Side-chain substitutions in a nanobody directed at an acyl carrier protein

The target is an acyl carrier protein from an unclassified Candidatus Accumulibacter, with the sequence: MNELFALIAAALKLPPSAIEPGTSMKNTPAWDSLAHMELIIGIEDRYQVILDADEIADMSSVASIITQLAKRGLVDDAA

The starting nanobody, numbered sequentially along its chain, is: QVQLVESGGGPVEAGGSLRLSCAASGRTLGDYVVAWFRQAPGKEREFLSVLLWTLDKPSIADSVKGRFTMSRDPAKITVYLQMNGLKPEDTAVYYCAAARLSKEVLRNLNSGMSDWGQGTQVTVSS

Here is the predicted structure of the unmutated complex.
């Protein structure tokens, strides 16, 4: 989980302390298409997966990224 | 393979506006990126903007931020480049390009694009 937040922070070029479950494209100006590409490629590399177009589109917030990865069994969303 | 056709270029006076279109066909753009570039005579091709098709939150190059915007129409499978406050320095051939999202595309948008339009000339007179 800490590695995922660090990955997201790096892709958005933000400090890890700025990343929380409510962080989203809508409230984060830095989260544009280039940042999202960085994020998607980083996730694919870290977890060794290929994300489909729907998953890429649905990963628009930290909470939704966790949800999508949990659907694939790659992170634990039991909290 | 995506077929791309640009249109909307032409002569325009300084301070004017143009909207370029790039119609895509041949396949769905699911996990594709679509980008605008331009190339002025004697210069290297310059990145202007890119969007991830499913996301529609474009990134705009700093050099044209505030003057150029990018958008899409999913029903027409078309991307647009709205250019305002045009200057003679904006004179160039404008290209749209597309590729499936990959590490190579992210490493270098210019060299990573797999499909290119023919280009449309924009000429800005002073």
């Amino acid at each position: 989980m800490n590695e995922l937040f660090a990955l997201i922070a790096a892709a958005l070029k933000l400090p890890p302390s700025a990343i929380e479950p409510g962080t989203s494209m809508k409230n984060t100006p830095a989260w544009d298409s280039l940042a999202h590409m960085e994020l998607i490629i980083g996730i694919e590399d870290r977890y060794q997966v290929i994300l489909d177009a729907d998953e890429i589109a649905d990963m628009s917030s930290v909470a939704s990224i966790i949800t999508q990865l949990a659907k694939r069994g790659l992170v634990d969303d039991a909290a | 393979q995506v077929q791309l056709v640009e249109s909307g270029g032409g002569p325009v006076e300084a301070g004017g506006s143009l909207r370029l279109s790039c119609a895509a066909s041949g396949r769905t753009l699911g996990d594709y990126v679509v980008a605008w570039f331009r190339q002025a005579p004697g210069k290297e091709r310059e990145f202007l903007s890119v969007l991830l098709w499913t996301l529609d939150k474009p990134s705009i190059a700093d050099s044209v931020k505030g003057r150029f915007t990018m958008s899409r129409d999913p029903a027409k499978i078309t991307v647009y480049l709205q250019m305002n406050g045009l200057k003679p320095e904006d004179t160039a051939v404008y290209y749209c390009a597309a590729a499936r999202l990959s590490k190579e595309v992210l490493r270098n948008l210019n060299s990573g694009m797999s499909d290119w339009g023919q280009g449309t000339q924009v000429t800005v007179s002073s």

All structures and changes in binding described here are computed predictions, not measurements.

The first trial makes the substitution Leu106Lys in the binder's CDR3, where leucine lies against the target's Met37, Glu38 and Ile41. Predicted affinity falls. Lysine forms a salt bridge with Glu38 but loses Ile41, which suggests that an exposed ion pair is poor compensation for nonpolar contact here.

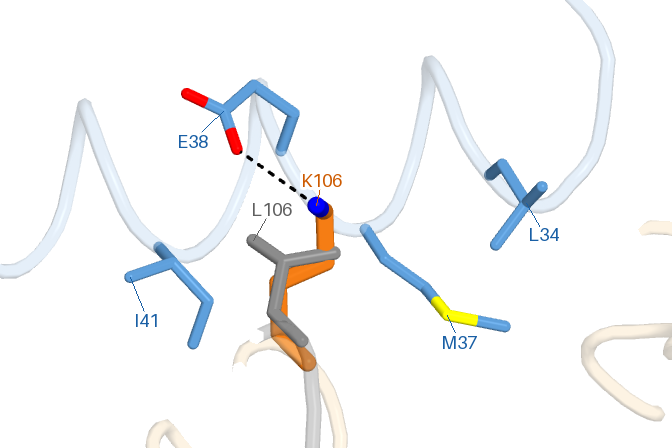
Leu106Lys, with the old side chain in gray, the new in orange, and target residues Met37, Glu38 and Ile41 in blue. Dashes in these pictures mark polar contacts in a single prediction; the text follows the consensus of the predictions, so the two can differ.

In CDR2, Thr54Val replaces a threonine that only grazes the target's Ala53, Ile56 and Ala57. The substitution is predicted to be beneficial, and this design becomes the incumbent, the best so far. Valine settles against Ala57. Exchanging a hydroxyl for a methyl preserves the shape while probably suiting this nonpolar patch better.

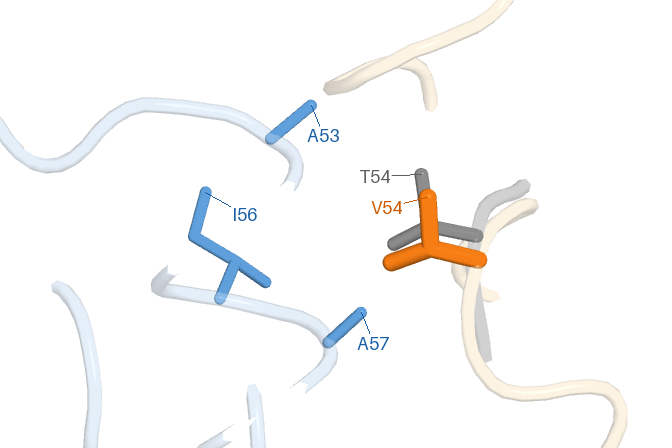
Thr54Val beside target residues Ala53, Ile56 and Ala57.

Val33Trp enlarges a CDR1 residue that touches the target's Met37. It is expected to reduce affinity. Tryptophan additionally reaches Ser33 and Leu34 of the target, and neighboring contacts shift: some form, including a salt bridge from binder Lys103 to target Glu44, while others break, including binder Leu101 with target Ile40. The large ring may disturb the surrounding fit.

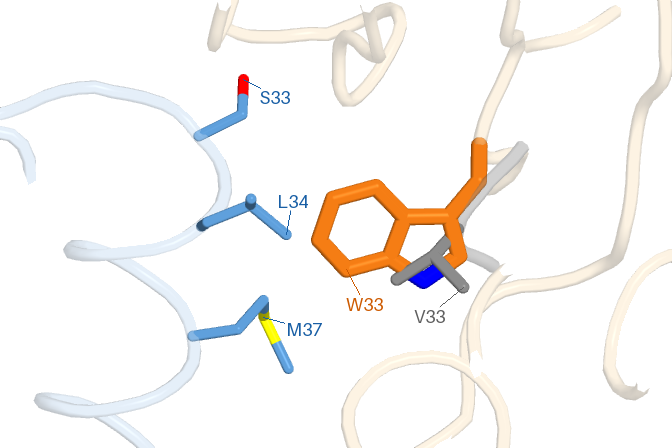
Val33Trp with target residues Ser33, Leu34 and Met37.

The next trial combines Leu52Phe in CDR2 with Leu101Phe in CDR3. Leu52 contacts the target's His36 and Ile56 and makes a backbone hydrogen bond to its Ser33, while Leu101 meets its Met37, Ile40 and Ile41. The pair is predicted to diminish binding. All these contacts persist, and Phe52 adds packing against Ser33 and Met37, so the contacts explain little, and this trial cannot apportion the loss.

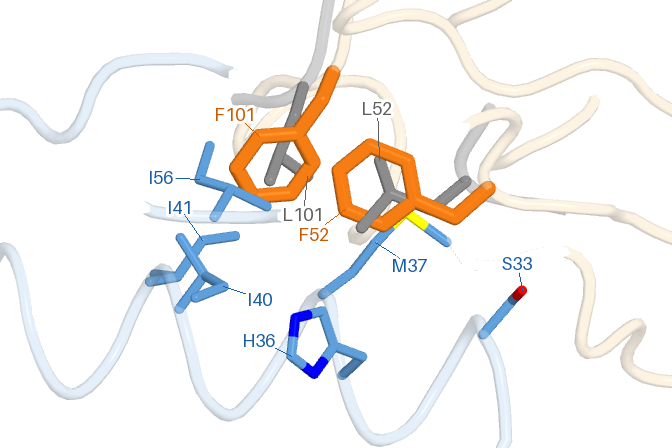
Leu52Phe and Leu101Phe with target residues Ser33, His36, Met37, Ile40, Ile41 and Ile56.

Val54Met lengthens the binder side chain resting on the target's Ala57. Predicted affinity falls sharply. Methionine still touches Ala57 and gains no new partner. Since valine outperforms both threonine and methionine, the site appears to favor a side chain that is compact as well as nonpolar.

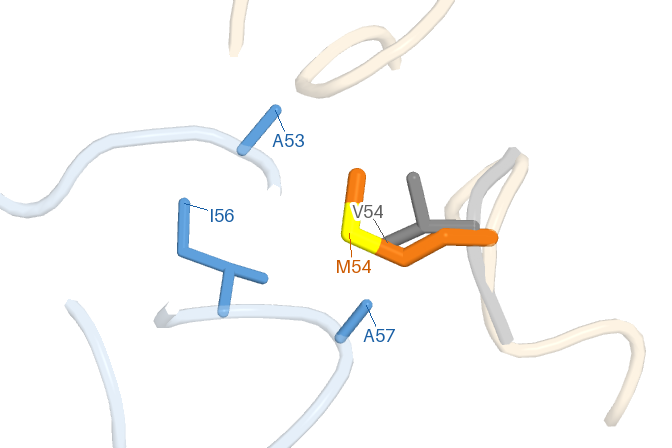
Val54Met near target residues Ala53, Ile56 and Ala57.

Ser59His alters a CDR2 serine that hydrogen bonds to the target's Asp32 and to the backbone of its Ser33 and Leu34, and also touches Leu34. This substitution is predicted to boost binding and joins Val54 in the incumbent. Histidine keeps a hydrogen bond to Asp32 and lies against both Asp32 and Leu34. That broader contact may outweigh the loss of the backbone bonds and of binder Val50's contact with target Met37.

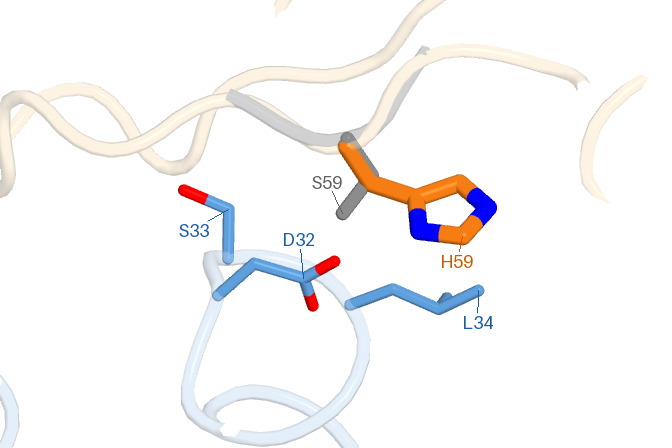
Ser59His with target residues Asp32, Ser33 and Leu34.

Leu101Ala shortens the binder leucine spanning the target's Met37, Ile40 and Ile41. The change is predicted to be deleterious. Alanine reaches only Met37, and although binder Val105 now touches that methionine too, uncovering the isoleucines probably sacrifices useful hydrophobic burial.

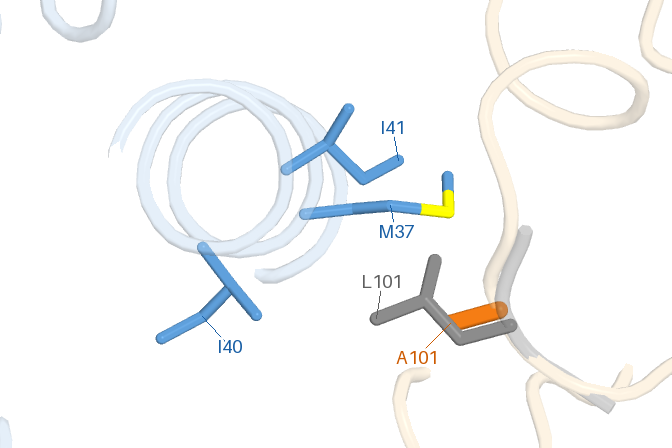
Leu101Ala opposite target residues Met37, Ile40 and Ile41.

Lys57Tyr and His59Arg are then made together in CDR2. Lys57 hydrogen bonds to the target backbone at Met25, Thr28, Trp31 and Ser33 and lies along Trp31 and Asp32, while His59 engages Asp32 and Leu34. The combination is predicted to be neutral, and the incumbent stands. Tyrosine keeps the Ser33 bonds and touches Met25, Lys26 and Asp32, but gives up the other backbone bonds. Arginine forms a salt bridge with Asp32, so a gain may be offsetting a loss.

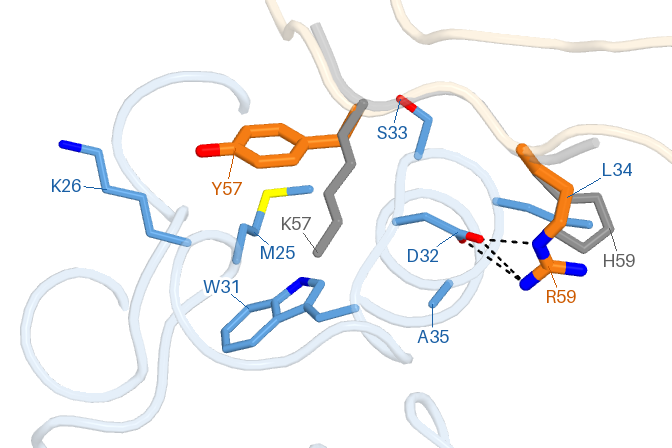
Lys57Tyr and His59Arg with target residues Met25, Lys26, Trp31, Asp32, Ser33 and Leu34.

Leu52Phe is now tested alone, replacing the binder leucine next to the target's Ser33, His36 and Ile56. Predicted affinity falls. The ring again retains the backbone hydrogen bond and adds packing against Ser33 and Met37. Touching more of the target need not mean fitting it better, and a rigid ring may crowd this site.

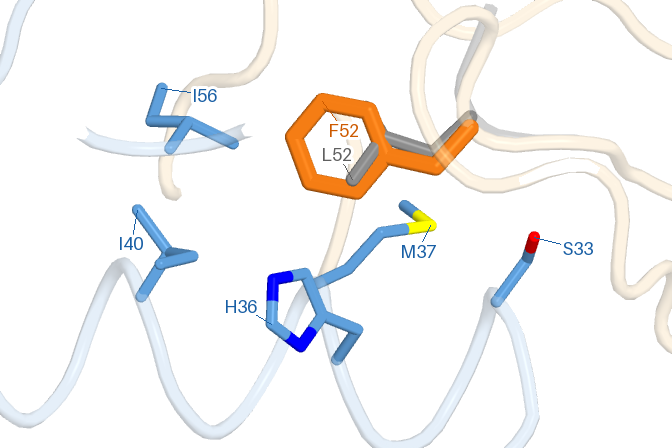
Leu52Phe among target residues Ser33, His36, Met37 and Ile56.

Leu101Ser puts a small polar residue in place of the binder leucine covering the target's Met37, Ile40 and Ile41. It is expected to reduce affinity substantially. Like alanine, serine retains only Met37. Its larger penalty plausibly reflects the added cost of holding a hydroxyl against a hydrophobic surface.

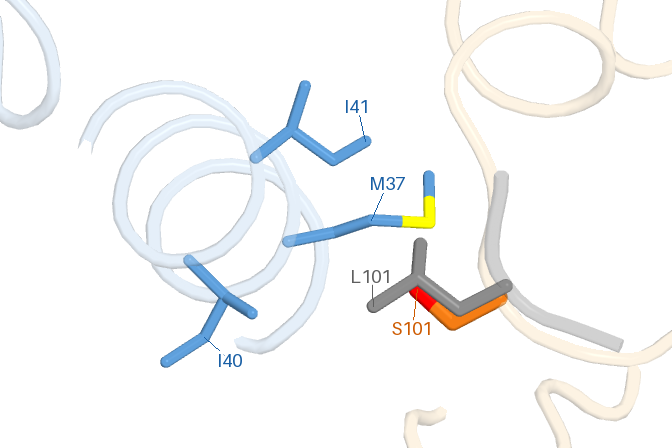
Leu101Ser facing target residues Met37, Ile40 and Ile41.

Leu101Ile exchanges the same leucine, on the same target patch, for its isomer. This is predicted to diminish binding. Isoleucine still meets Met37, Ile40 and Ile41, so lost partners are not the explanation. Branching closer to the backbone may make the fit less comfortable.

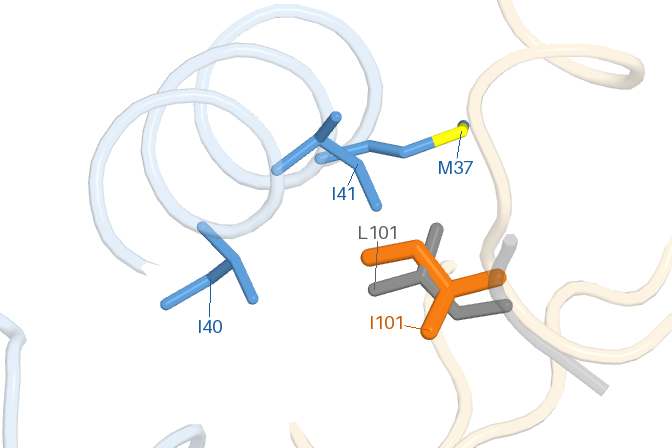
Leu101Ile with target residues Met37, Ile40 and Ile41.

Leu101Phe, this time by itself, offers an aromatic ring to the target's Met37, Ile40 and Ile41 in place of leucine. The substitution is predicted to be deleterious. Phenylalanine keeps these partners and reaches the target's Ile56, but binder Leu52 loses contact with target His36. Taken together, the variants at 101 suggest that leucine's shape matters alongside its hydrophobicity.

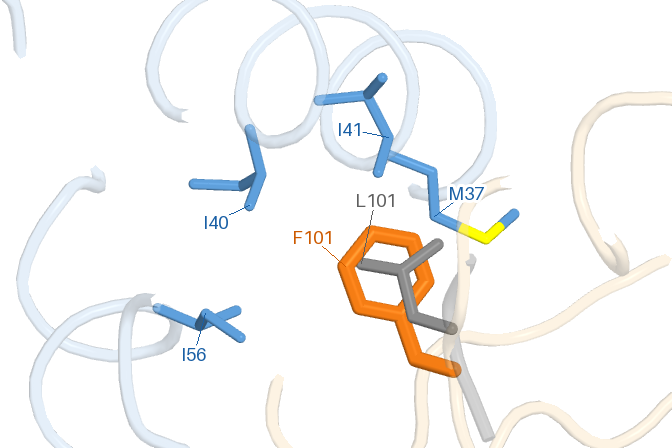
Leu101Phe with target residues Met37, Ile40, Ile41 and Ile56.

Another trial pairs Asp31Thr in CDR1 with Leu55Phe in CDR2. Asp31 makes only marginal contact with the target's Ala53 and Ile56, and Leu55 touches its Met25 and His36. Predicted affinity rises, and both substitutions enter the incumbent. Threonine rests against Ala53, while phenylalanine keeps leucine's partners and extends over the target's Trp31, Asp32 and Ser33. Removing a negative charge near an acidic protein could help, as could the broader ring, but neither substitution is tested separately.

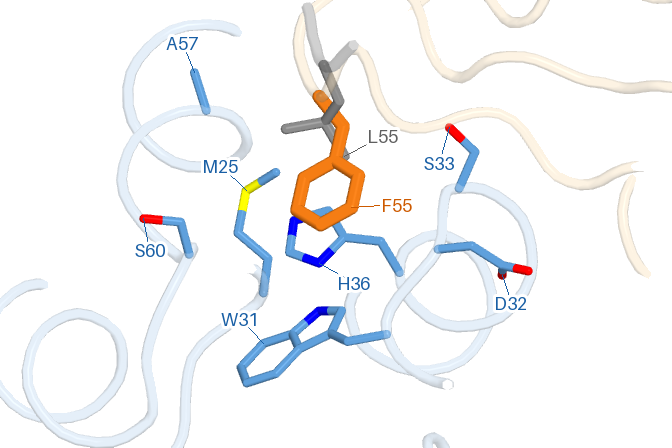
Leu55Phe with target residues Met25, Trp31, Asp32, Ser33 and His36.

Leu106Phe returns to the CDR3 leucine beside the target's Met37, Glu38 and Ile41. Predicted affinity is essentially unchanged, so leucine stays. The ring preserves these contacts and adds the target's Leu34, while binder Leu52 loses Met37. Given the earlier lysine result, this position seems to need nonpolar contact but to tolerate extra bulk.

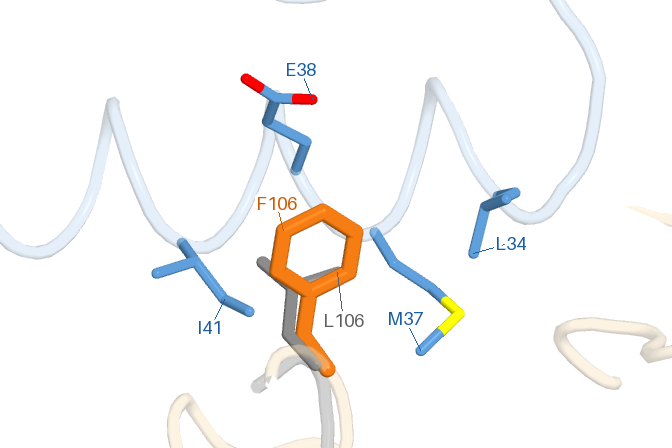
Leu106Phe with target residues Leu34, Met37, Glu38 and Ile41.

Val50His changes a CDR2 valine that, in the incumbent, merely brushes the target's Ser33, Leu34 and Met37. It is expected to reduce affinity. Histidine contacts these residues more closely and hydrogen bonds to Ser33, but binder Lys57 loses a backbone hydrogen bond to that serine. The new bond may simply displace an existing one, at the cost of burying a polar ring.

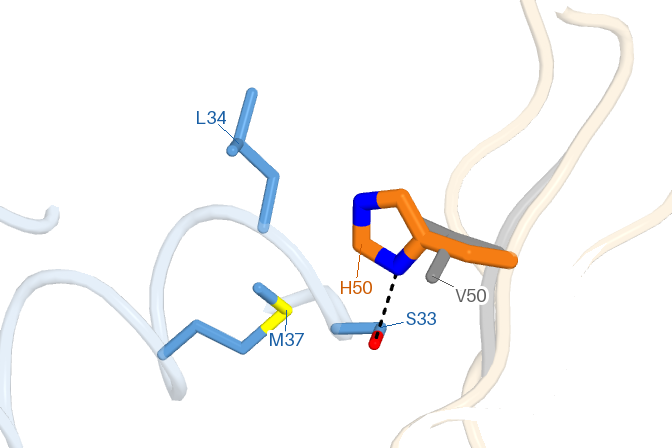
Val50His with target residues Ser33, Leu34 and Met37.

Lys57Tyr is then made alone, removing the binder lysine that bonds to the target backbone at Met25, Thr28, Trp31 and Ser33. The change is predicted to diminish binding. Tyrosine touches the target's Met25 and Lys26 but keeps only the Ser33 bonds, and both it and binder Phe55 lose contact with target Trp31 and Asp32. A single hydroxyl probably cannot replace an ammonium group that serves several backbone carbonyls. Arg59 may have compensated in the earlier pairing, although the incumbent has changed since.

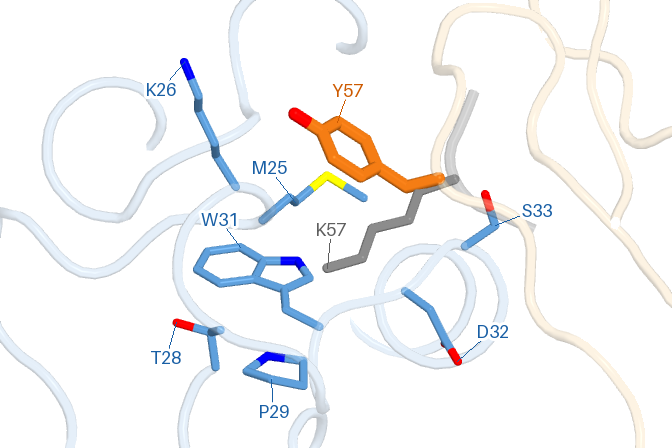
Lys57Tyr with target residues Met25, Lys26, Thr28, Trp31, Asp32 and Ser33.

The best design overall carries Asp31Thr, Thr54Val, Leu55Phe and Ser59His. It is predicted to bind far better than the starting nanobody, with a confidently modelled interface. Its sequence is: QVQLVESGGGPVEAGGSLRLSCAASGRTLGTYVVAWFRQAPGKEREFLSVLLWVFDKPHIADSVKGRFTMSRDPAKITVYLQMNGLKPEDTAVYYCAAARLSKEVLRNLNSGMSDWGQGTQVTVSS

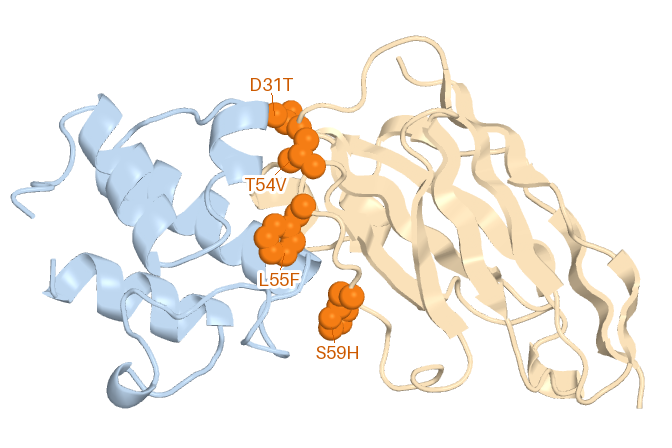
The final complex, with the target in pale blue, the binder in pale orange and the substituted side chains as orange spheres.

Against this target, the predictions favor well-fitted nonpolar side chains on the helical surface around Met37, Ile40 and Ile41: leucine at binder position 101, leucine or phenylalanine at 106, and leucine at 52 near the target's His36. Nearby, binder Lys103 pairs with target Asp45, though it is never varied. At the target's Ile56 and Ala57, they favor a compact valine at binder position 54. Along the target's stretch from Met25 to Leu34, they favor a binder with Lys57 to bond to the backbone and His59 to engage Asp32, with Phe55 and the more distant Thr31 supported only as a pair.

The predictions disfavor large rings at binder positions 33, 52 and 101, histidine at 50, methionine at 54, and lysine at 106. Shrinking Leu101 is also costly, especially with a polar replacement. Added contacts or hydrogen bonds are no guarantee of higher predicted affinity, particularly when they disturb those already in place.